# Mutating a nanobody against Streptococcus PqqD

A phenylalanine on a helix, among leucines, isoleucines and acidic residues, distinguished the binding site on Streptococcus PqqD, a coenzyme PQQ biosynthesis protein. Beside it lay a tyrosine-rich strand and a loop carrying an aspartate and a histidine. All structures and binding changes described here were computed, and none was checked by experiment.

Target sequence: MYTFSNNISWQKINDYIYIVNESTGQIYYLDHISKYIWEAIDNSIEISSVIQELSDTYNLNNAQLNKDVFSFLIELQKEGLLL

Starting nanobody: QVQLQESGGGLVQAGGSLTLSCAVSGLTSSAYKVGWFRQAPGKEREFVAAIYSVDDRTYYTDSVKGRFTISRDNAKNTVFLQMNSLKPEDTAVYYCAAGRILNIFFPDSLGAYDYWGQGTQVTVSS

Here is the predicted structure of the unmutated complex.
Amino acid sequence: MYTFSNNISWQKINDYIYIVNESTGQIYYLDHISKYIWEAIDNSIEISSVIQELSDTYNLNNAQLNKDVFSFLIELQKEGLLL
Amino acid sequence: QVQLQESGGGLVQAGGSLTLSCAVSGLTSSAYKVGWFRQAPGKEREFVAAIYSVDDRTYYTDSVKGRFTISRDNAKNTVFLQMNSLKPEDTAVYYCAAGRILNIFFPDSLGAYDYWGQGTQVTVSS
């Protein structure tokens, strides 16, 4: 269960999600699978369900995808984008 | 250990064609992207093209659209850059690079790529 930081703004422009950390002024860009995961968090979709769907859609190794998604979420937390 | 090895560079006349190859080995993730960058003497390394492993989605810098094509051979983990209608301004060292698709950078950003090849020289004479 993940929640967006209170100090960010973001918007979806075409194929991208564009995020600003208002505390640091840093700008971030998400596309493809990264965008999909962000949108799933916005819609309160469980991350385990997102991983399964991505694994099925792209025929990816589930265990490796799980590790990669977890690392990505930790990176978003370190950047102050998720709580 | 991830390894990227470019090949196919050389000297070509303006208007000519070259195909660059990037052999990729050692990647543990099947959700990666491969990009081509180039660096002319005295200039910063700039994005050329990228391809995403999961669906072969491609991106190109404007100056190469319609002239360059990025593709890959799934069975051999090789990425190709077909360069047609070459111009003297295409002269540069071309680097292939690989990075995770799960990333906070655009595909045209150097920061989006974790692994880099040694580069291959492309020289386009007038």

Numbering runs sequentially along each chain, without an antibody scheme. Each candidate was compared with the reference, the best design up to that point, beginning with the starting nanobody.

## V to M at position 54, D to H at 55, F to I at 106

These mutations were computed to be strongly unfavorable. In CDR2, V54 had rested against target I33, Y58 and L60, and D55 had hydrogen-bonded to target H32. In CDR3, F106 had met target Y16 and Y29. The candidate could not be placed reliably, leaving the cause unresolved.

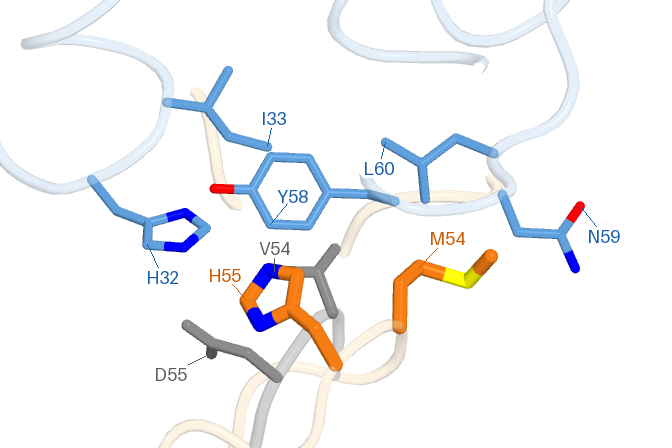
V to M at 54 and D to H at 55 near target H32, I33 and Y58, with old side chains gray, new ones orange and target residues blue. In every panel, a dashed line is a polar contact in that particular model; only those that persist from model to model count as bonds in the text.

## Y to V at position 52, P to Y at 107

Predicted affinity hardly moved. In CDR2, valine kept contact with target H32 but lost the tyrosine's hydrogen bond to D31, a residue that CDR3 position 107 only grazed in either form. A new salt bridge from binder K33 to target D31 may have compensated.

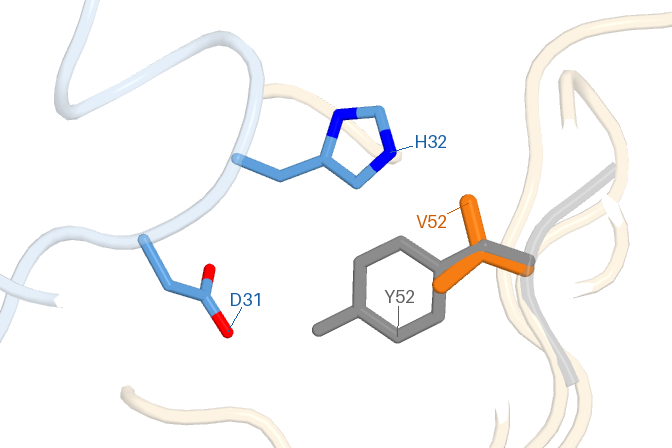
Y to V at 52 beside target D31 and H32.

## S to R at position 29, Y to K at 52, L to I at 102

This candidate was expected to be a much weaker binder. The mutations removed the side chains hydrogen-bonding to target D68 (S29, in CDR1) and D31 (Y52), and reshaped the CDR3 leucine lying against target I33, V69 and F72. No dependable complex emerged to separate their effects.

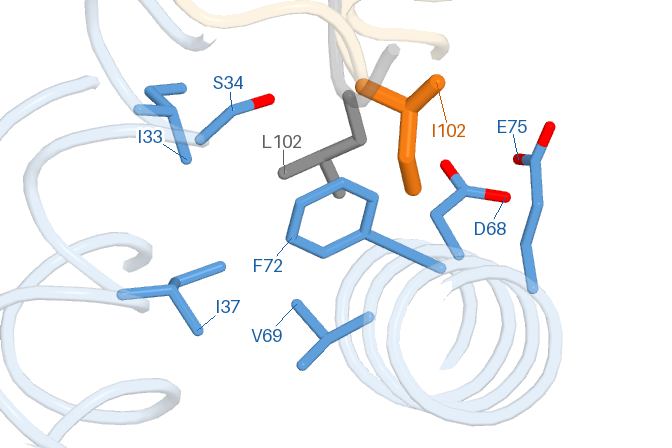
L to I at 102, overlaid on the earlier pose near target I33, V69 and F72.

## Y to F at position 59, F to W at 105

These aromatic exchanges were computed to be neutral. Both stayed peripheral, with CDR2 position 59 brushing target Y16 and D31, and CDR3 position 105 brushing Y29.

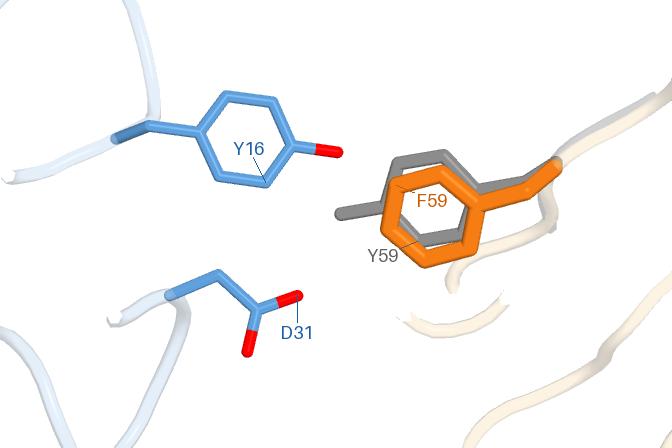
Y to F at 59 near target Y16 and D31.

## L to I at position 102, I to G at 104, F to I at 106

A large predicted loss followed these CDR3 mutations. I102 still reached its hydrophobic pocket, but G104 gave up contacts with target Y28, L30 and E75 and a backbone hydrogen bond to Y29. I106 largely left target Y16 and Y29. Glycine's flexibility and missing side chain plausibly contributed, although it was not tested alone.

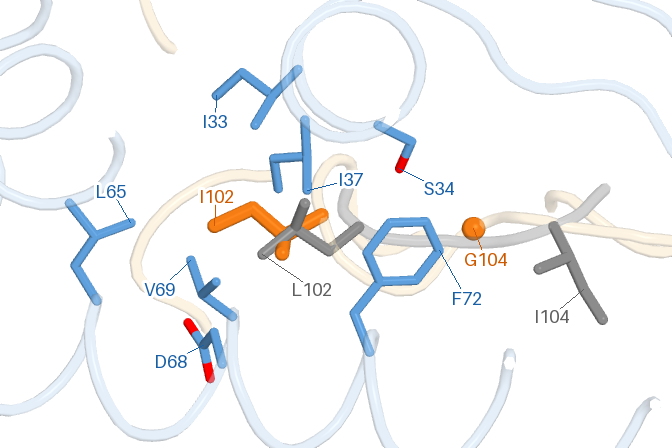
L to I at 102 and I to G at 104, with target I33, V69 and F72.

## V to I at position 54, I to L at 104

The pair was expected to enhance affinity and became the reference. The larger I54 added contact with target H32. L104 kept the backbone bond to target Y29 and traded L30 for F72 and L76. Either mutation may have filled its hydrophobic surroundings better.

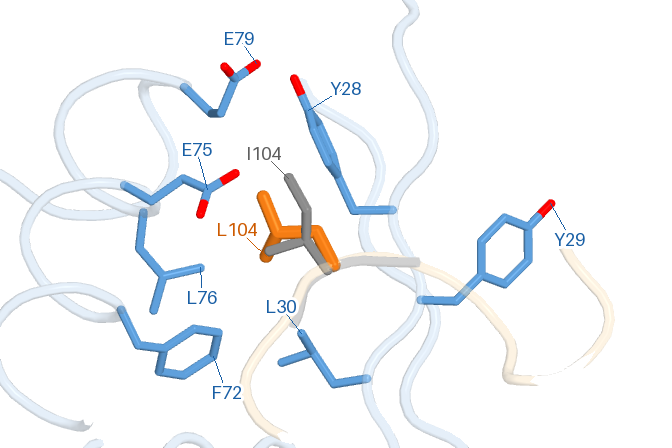
I to L at 104 among target Y28, F72 and L76.

## S to T at position 29

Predicted binding was essentially unchanged. Threonine retained a hydroxyl and with it the hydrogen bond to target D68.

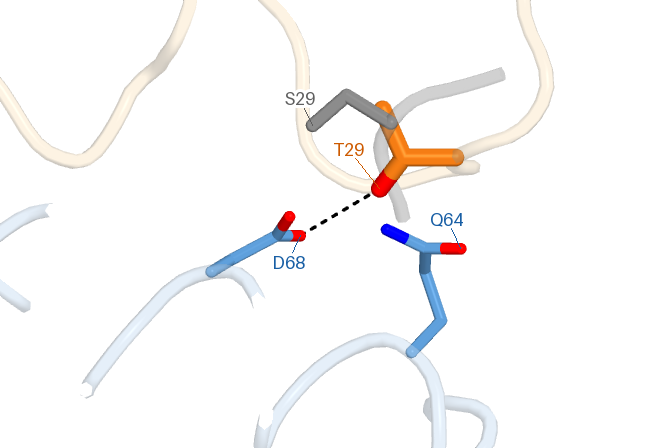
S to T at 29 near target Q64 and D68.

## L to N at position 102

This single mutation was expected to reduce affinity sharply. Asparagine hydrogen-bonded to the backbone of target D68 but lost contact with I33, S34 and V69. One polar bond apparently could not pay for placing an amide in a largely hydrophobic pocket.

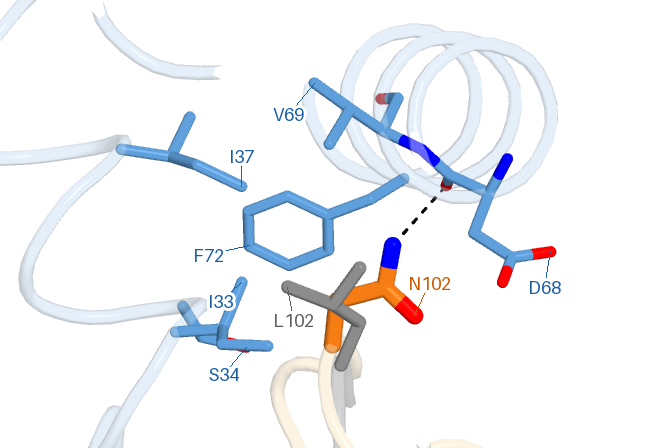
L to N at 102 among target I33, D68, V69 and F72.

## Y to Q at position 52, L to M at 102

The combination was computed to be highly unfavorable. M102 remained in the pocket, while Q52 hydrogen-bonded to target H32 instead of D31. Binder I101 also lost its hold on target H32, I33 and S34, suggesting a disturbance beyond the mutated positions.

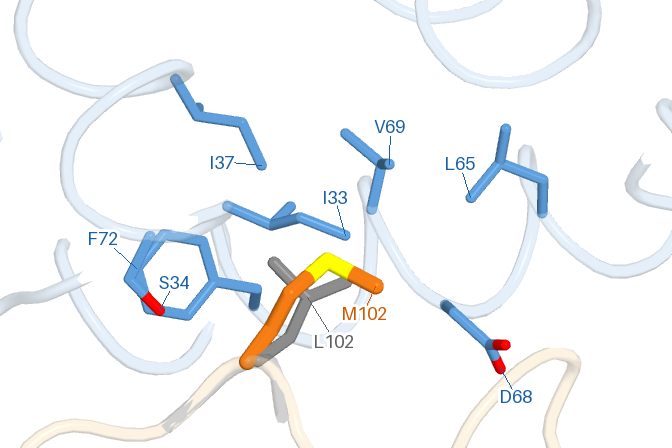
L to M at 102 among target I33, I37 and F72.

## I to V at position 54, L to F at 102

There was no appreciable predicted gain or loss, and the reference stayed. F102 extended to target I37, L54 and L65, whereas the smaller V54 withdrew from target H32 and I33. The effects may have cancelled, but the pocket seemed able to accept a ring.

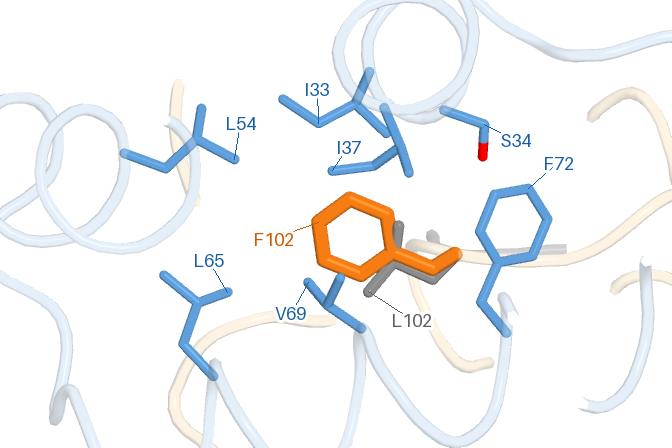
L to F at 102 among target I37, L54, L65 and F72.

## Y to R at position 52, D to S at 55, L to T at 102

A far weaker binder was expected, and its position on the target was uncertain. Y52 and D55 had engaged the target's D31–H32 loop. Threonine at 102 was small and polar for the pocket, though its share of the loss was unknown.

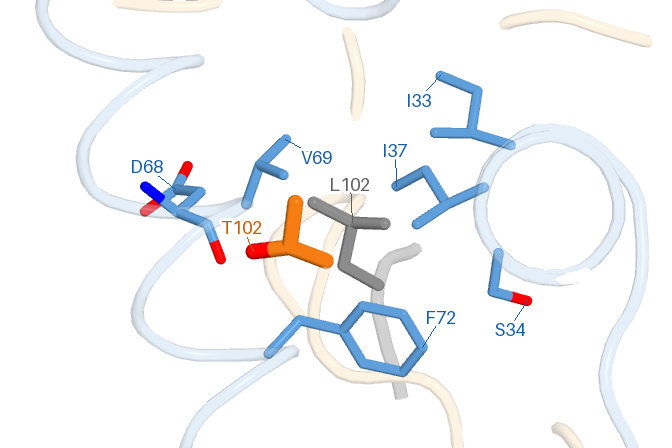
L to T at 102 with target I33, V69 and F72.

## Y to D at position 52

This mutation was computed to be unfavorable. Aspartate hydrogen-bonded to target H32 but abandoned D31, and binder I54 lost contact with target L60. The K33 salt bridge appeared again, as it had with valine, so the added negative charge near target D31 may explain the poorer result.

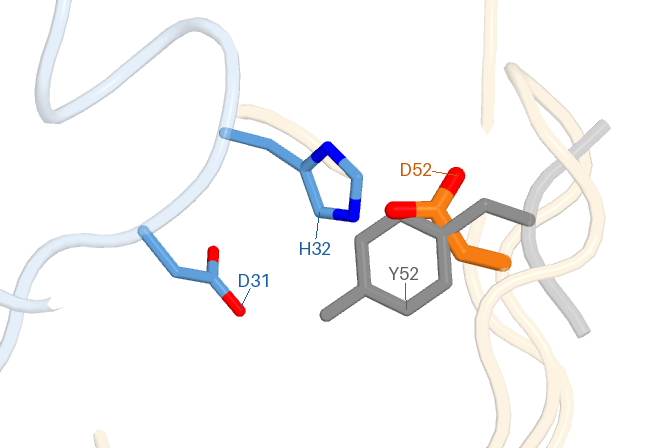
Y to D at 52 beside target D31 and H32.

## T to L at position 28, Y to E at 52, R to N at 57

Together these gave a large predicted loss. E52 bonded to target H32 but brought its charge close to D31, probably causing repulsion. In CDR2, N57 kept little of arginine's contact with target H32. In CDR1, position 28 lost a faint contact with target Q64.

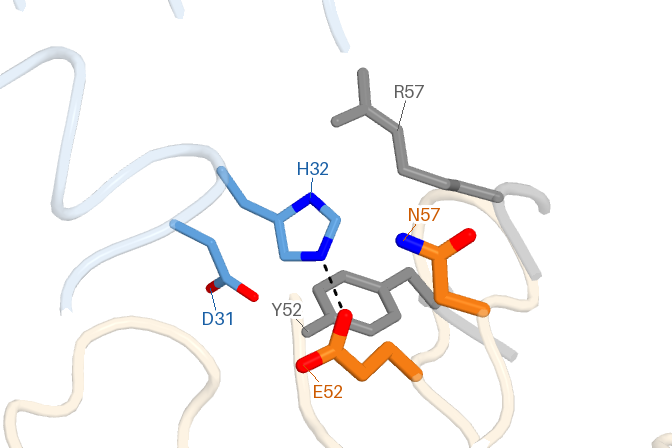
Y to E at 52 and R to N at 57 near target D31 and H32.

## F to R at position 105

Arginine here was expected to enhance affinity, and the candidate became the reference. Both residues made the same backbone hydrogen bond to target Y29, so the contacts did not explain the gain. A positive charge may simply have suited this acidic site.

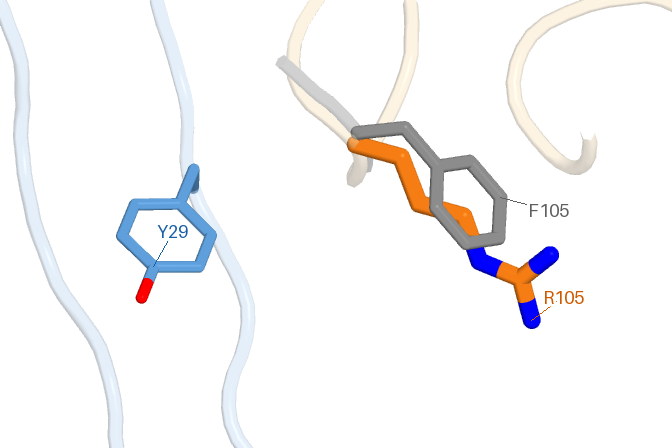
F to R at 105 beside target Y29.

## Y to W at position 52

The result was a predicted loss. Tryptophan met target H32 but not D31, and binder Y59 also lost a hydrogen bond to D31. Since valine had been tolerated in an earlier pair, bulk may have mattered more than the missing hydroxyl.

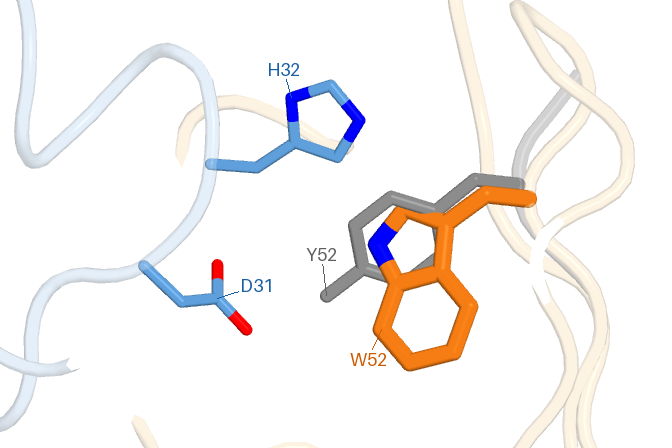
Y to W at 52 beside target D31 and H32.

## I to Y at position 101, L to R at 102

These CDR3 mutations were expected to reduce affinity greatly, and no trustworthy binding mode was found. I101 had lain against target H32 and I33, with its backbone bonded to S34. Forcing arginine's charge into the neighboring pocket was a plausible but unproven cause.

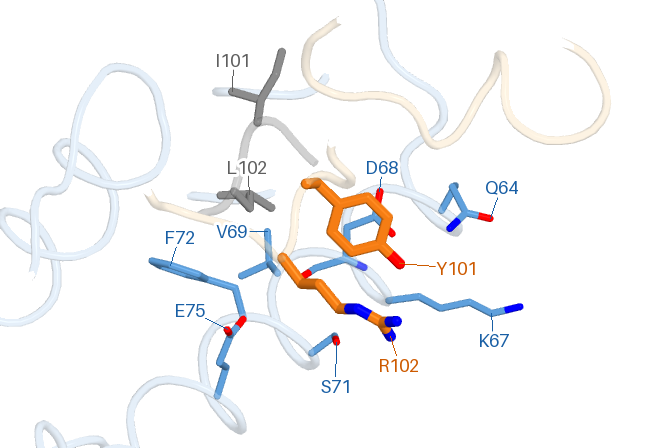
I to Y at 101 and L to R at 102, overlaid on the earlier pose near target D68, V69 and F72.

## I to L at position 54, I to W at 101, F to Y at 106

This candidate was expected to be a stronger binder and replaced the reference. L54 kept the same partners. W101 gave up target H32 and S34 but reached L65 and hydrogen-bonded to D68, suiting a spot both nonpolar and acidic. Y106 added target Y16 and D31 to its Y29 contact. In CDR1, S30 took over from S29 in bonding to target D68. No single mutation could be credited.

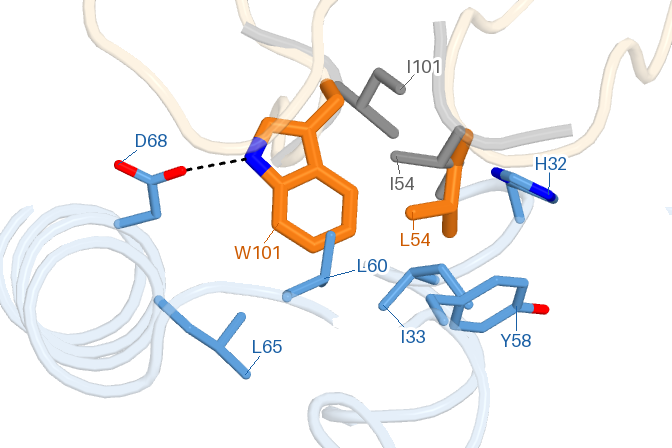
I to L at 54 and I to W at 101 near target I33, L65 and D68.

## L to P at position 54, R to F at 100

The pair was computed to be unfavorable. Proline kept only target Y58, losing H32, I33 and L60. In CDR3, F100 settled against target D68 where arginine had merely skimmed E75, and binder W101 lost its packing there. Reduced coverage at 54 or crowding near D68 could account for the loss.

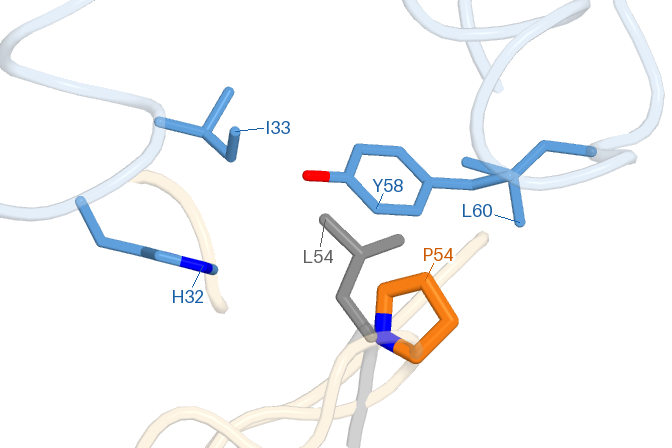
L to P at 54 near target H32, I33, Y58 and L60.

## What the predictions favor

The best design carried L54, W101, L104, R105 and Y106. It was expected to be a much stronger binder than the starting nanobody, and its interface was modelled with confidence.

Final nanobody: QVQLQESGGGLVQAGGSLTLSCAVSGLTSSAYKVGWFRQAPGKEREFVAAIYSLDDRTYYTDSVKGRFTISRDNAKNTVFLQMNSLKPEDTAVYYCAAGRWLNLRYPDSLGAYDYWGQGTQVTVSS

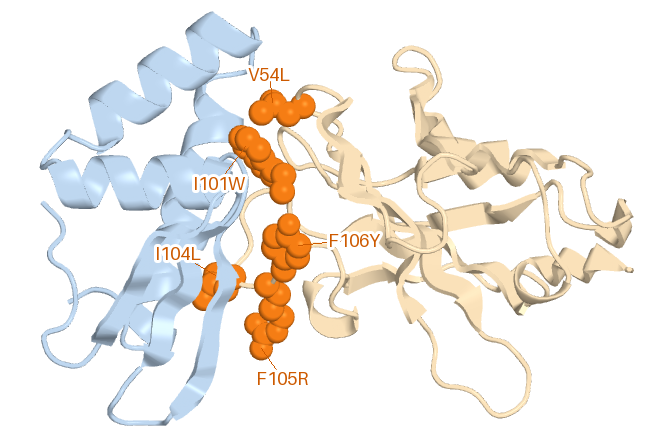
The final complex, with the target pale blue, the binder pale orange and mutated side chains as orange spheres.

The predictions favored a hydrophobic core supplied by CDR3: leucine, or possibly phenylalanine, at 102 against target I33, I37, V69 and F72, and leucine at 104 against Y28, F72 and L76. Backbone bonds from binder 104 and 105 held target Y29, with arginine preferred to phenylalanine at 105. A leucine or isoleucine at 54 covered target I33, Y58 and L60.

Around this core, the favored residues offered hydrogen bonds to the target's acids: W101 and S30 to D68, and Y52 and Y59 to D31. Binder D55 bonded to target H32, and Y106 lay against target Y16 and Y29.

The predictions argued against polar residues at 102 and acids or tryptophan at 52. Glycine at 104 and proline at 54 also looked best avoided, although each was seen only alongside other mutations.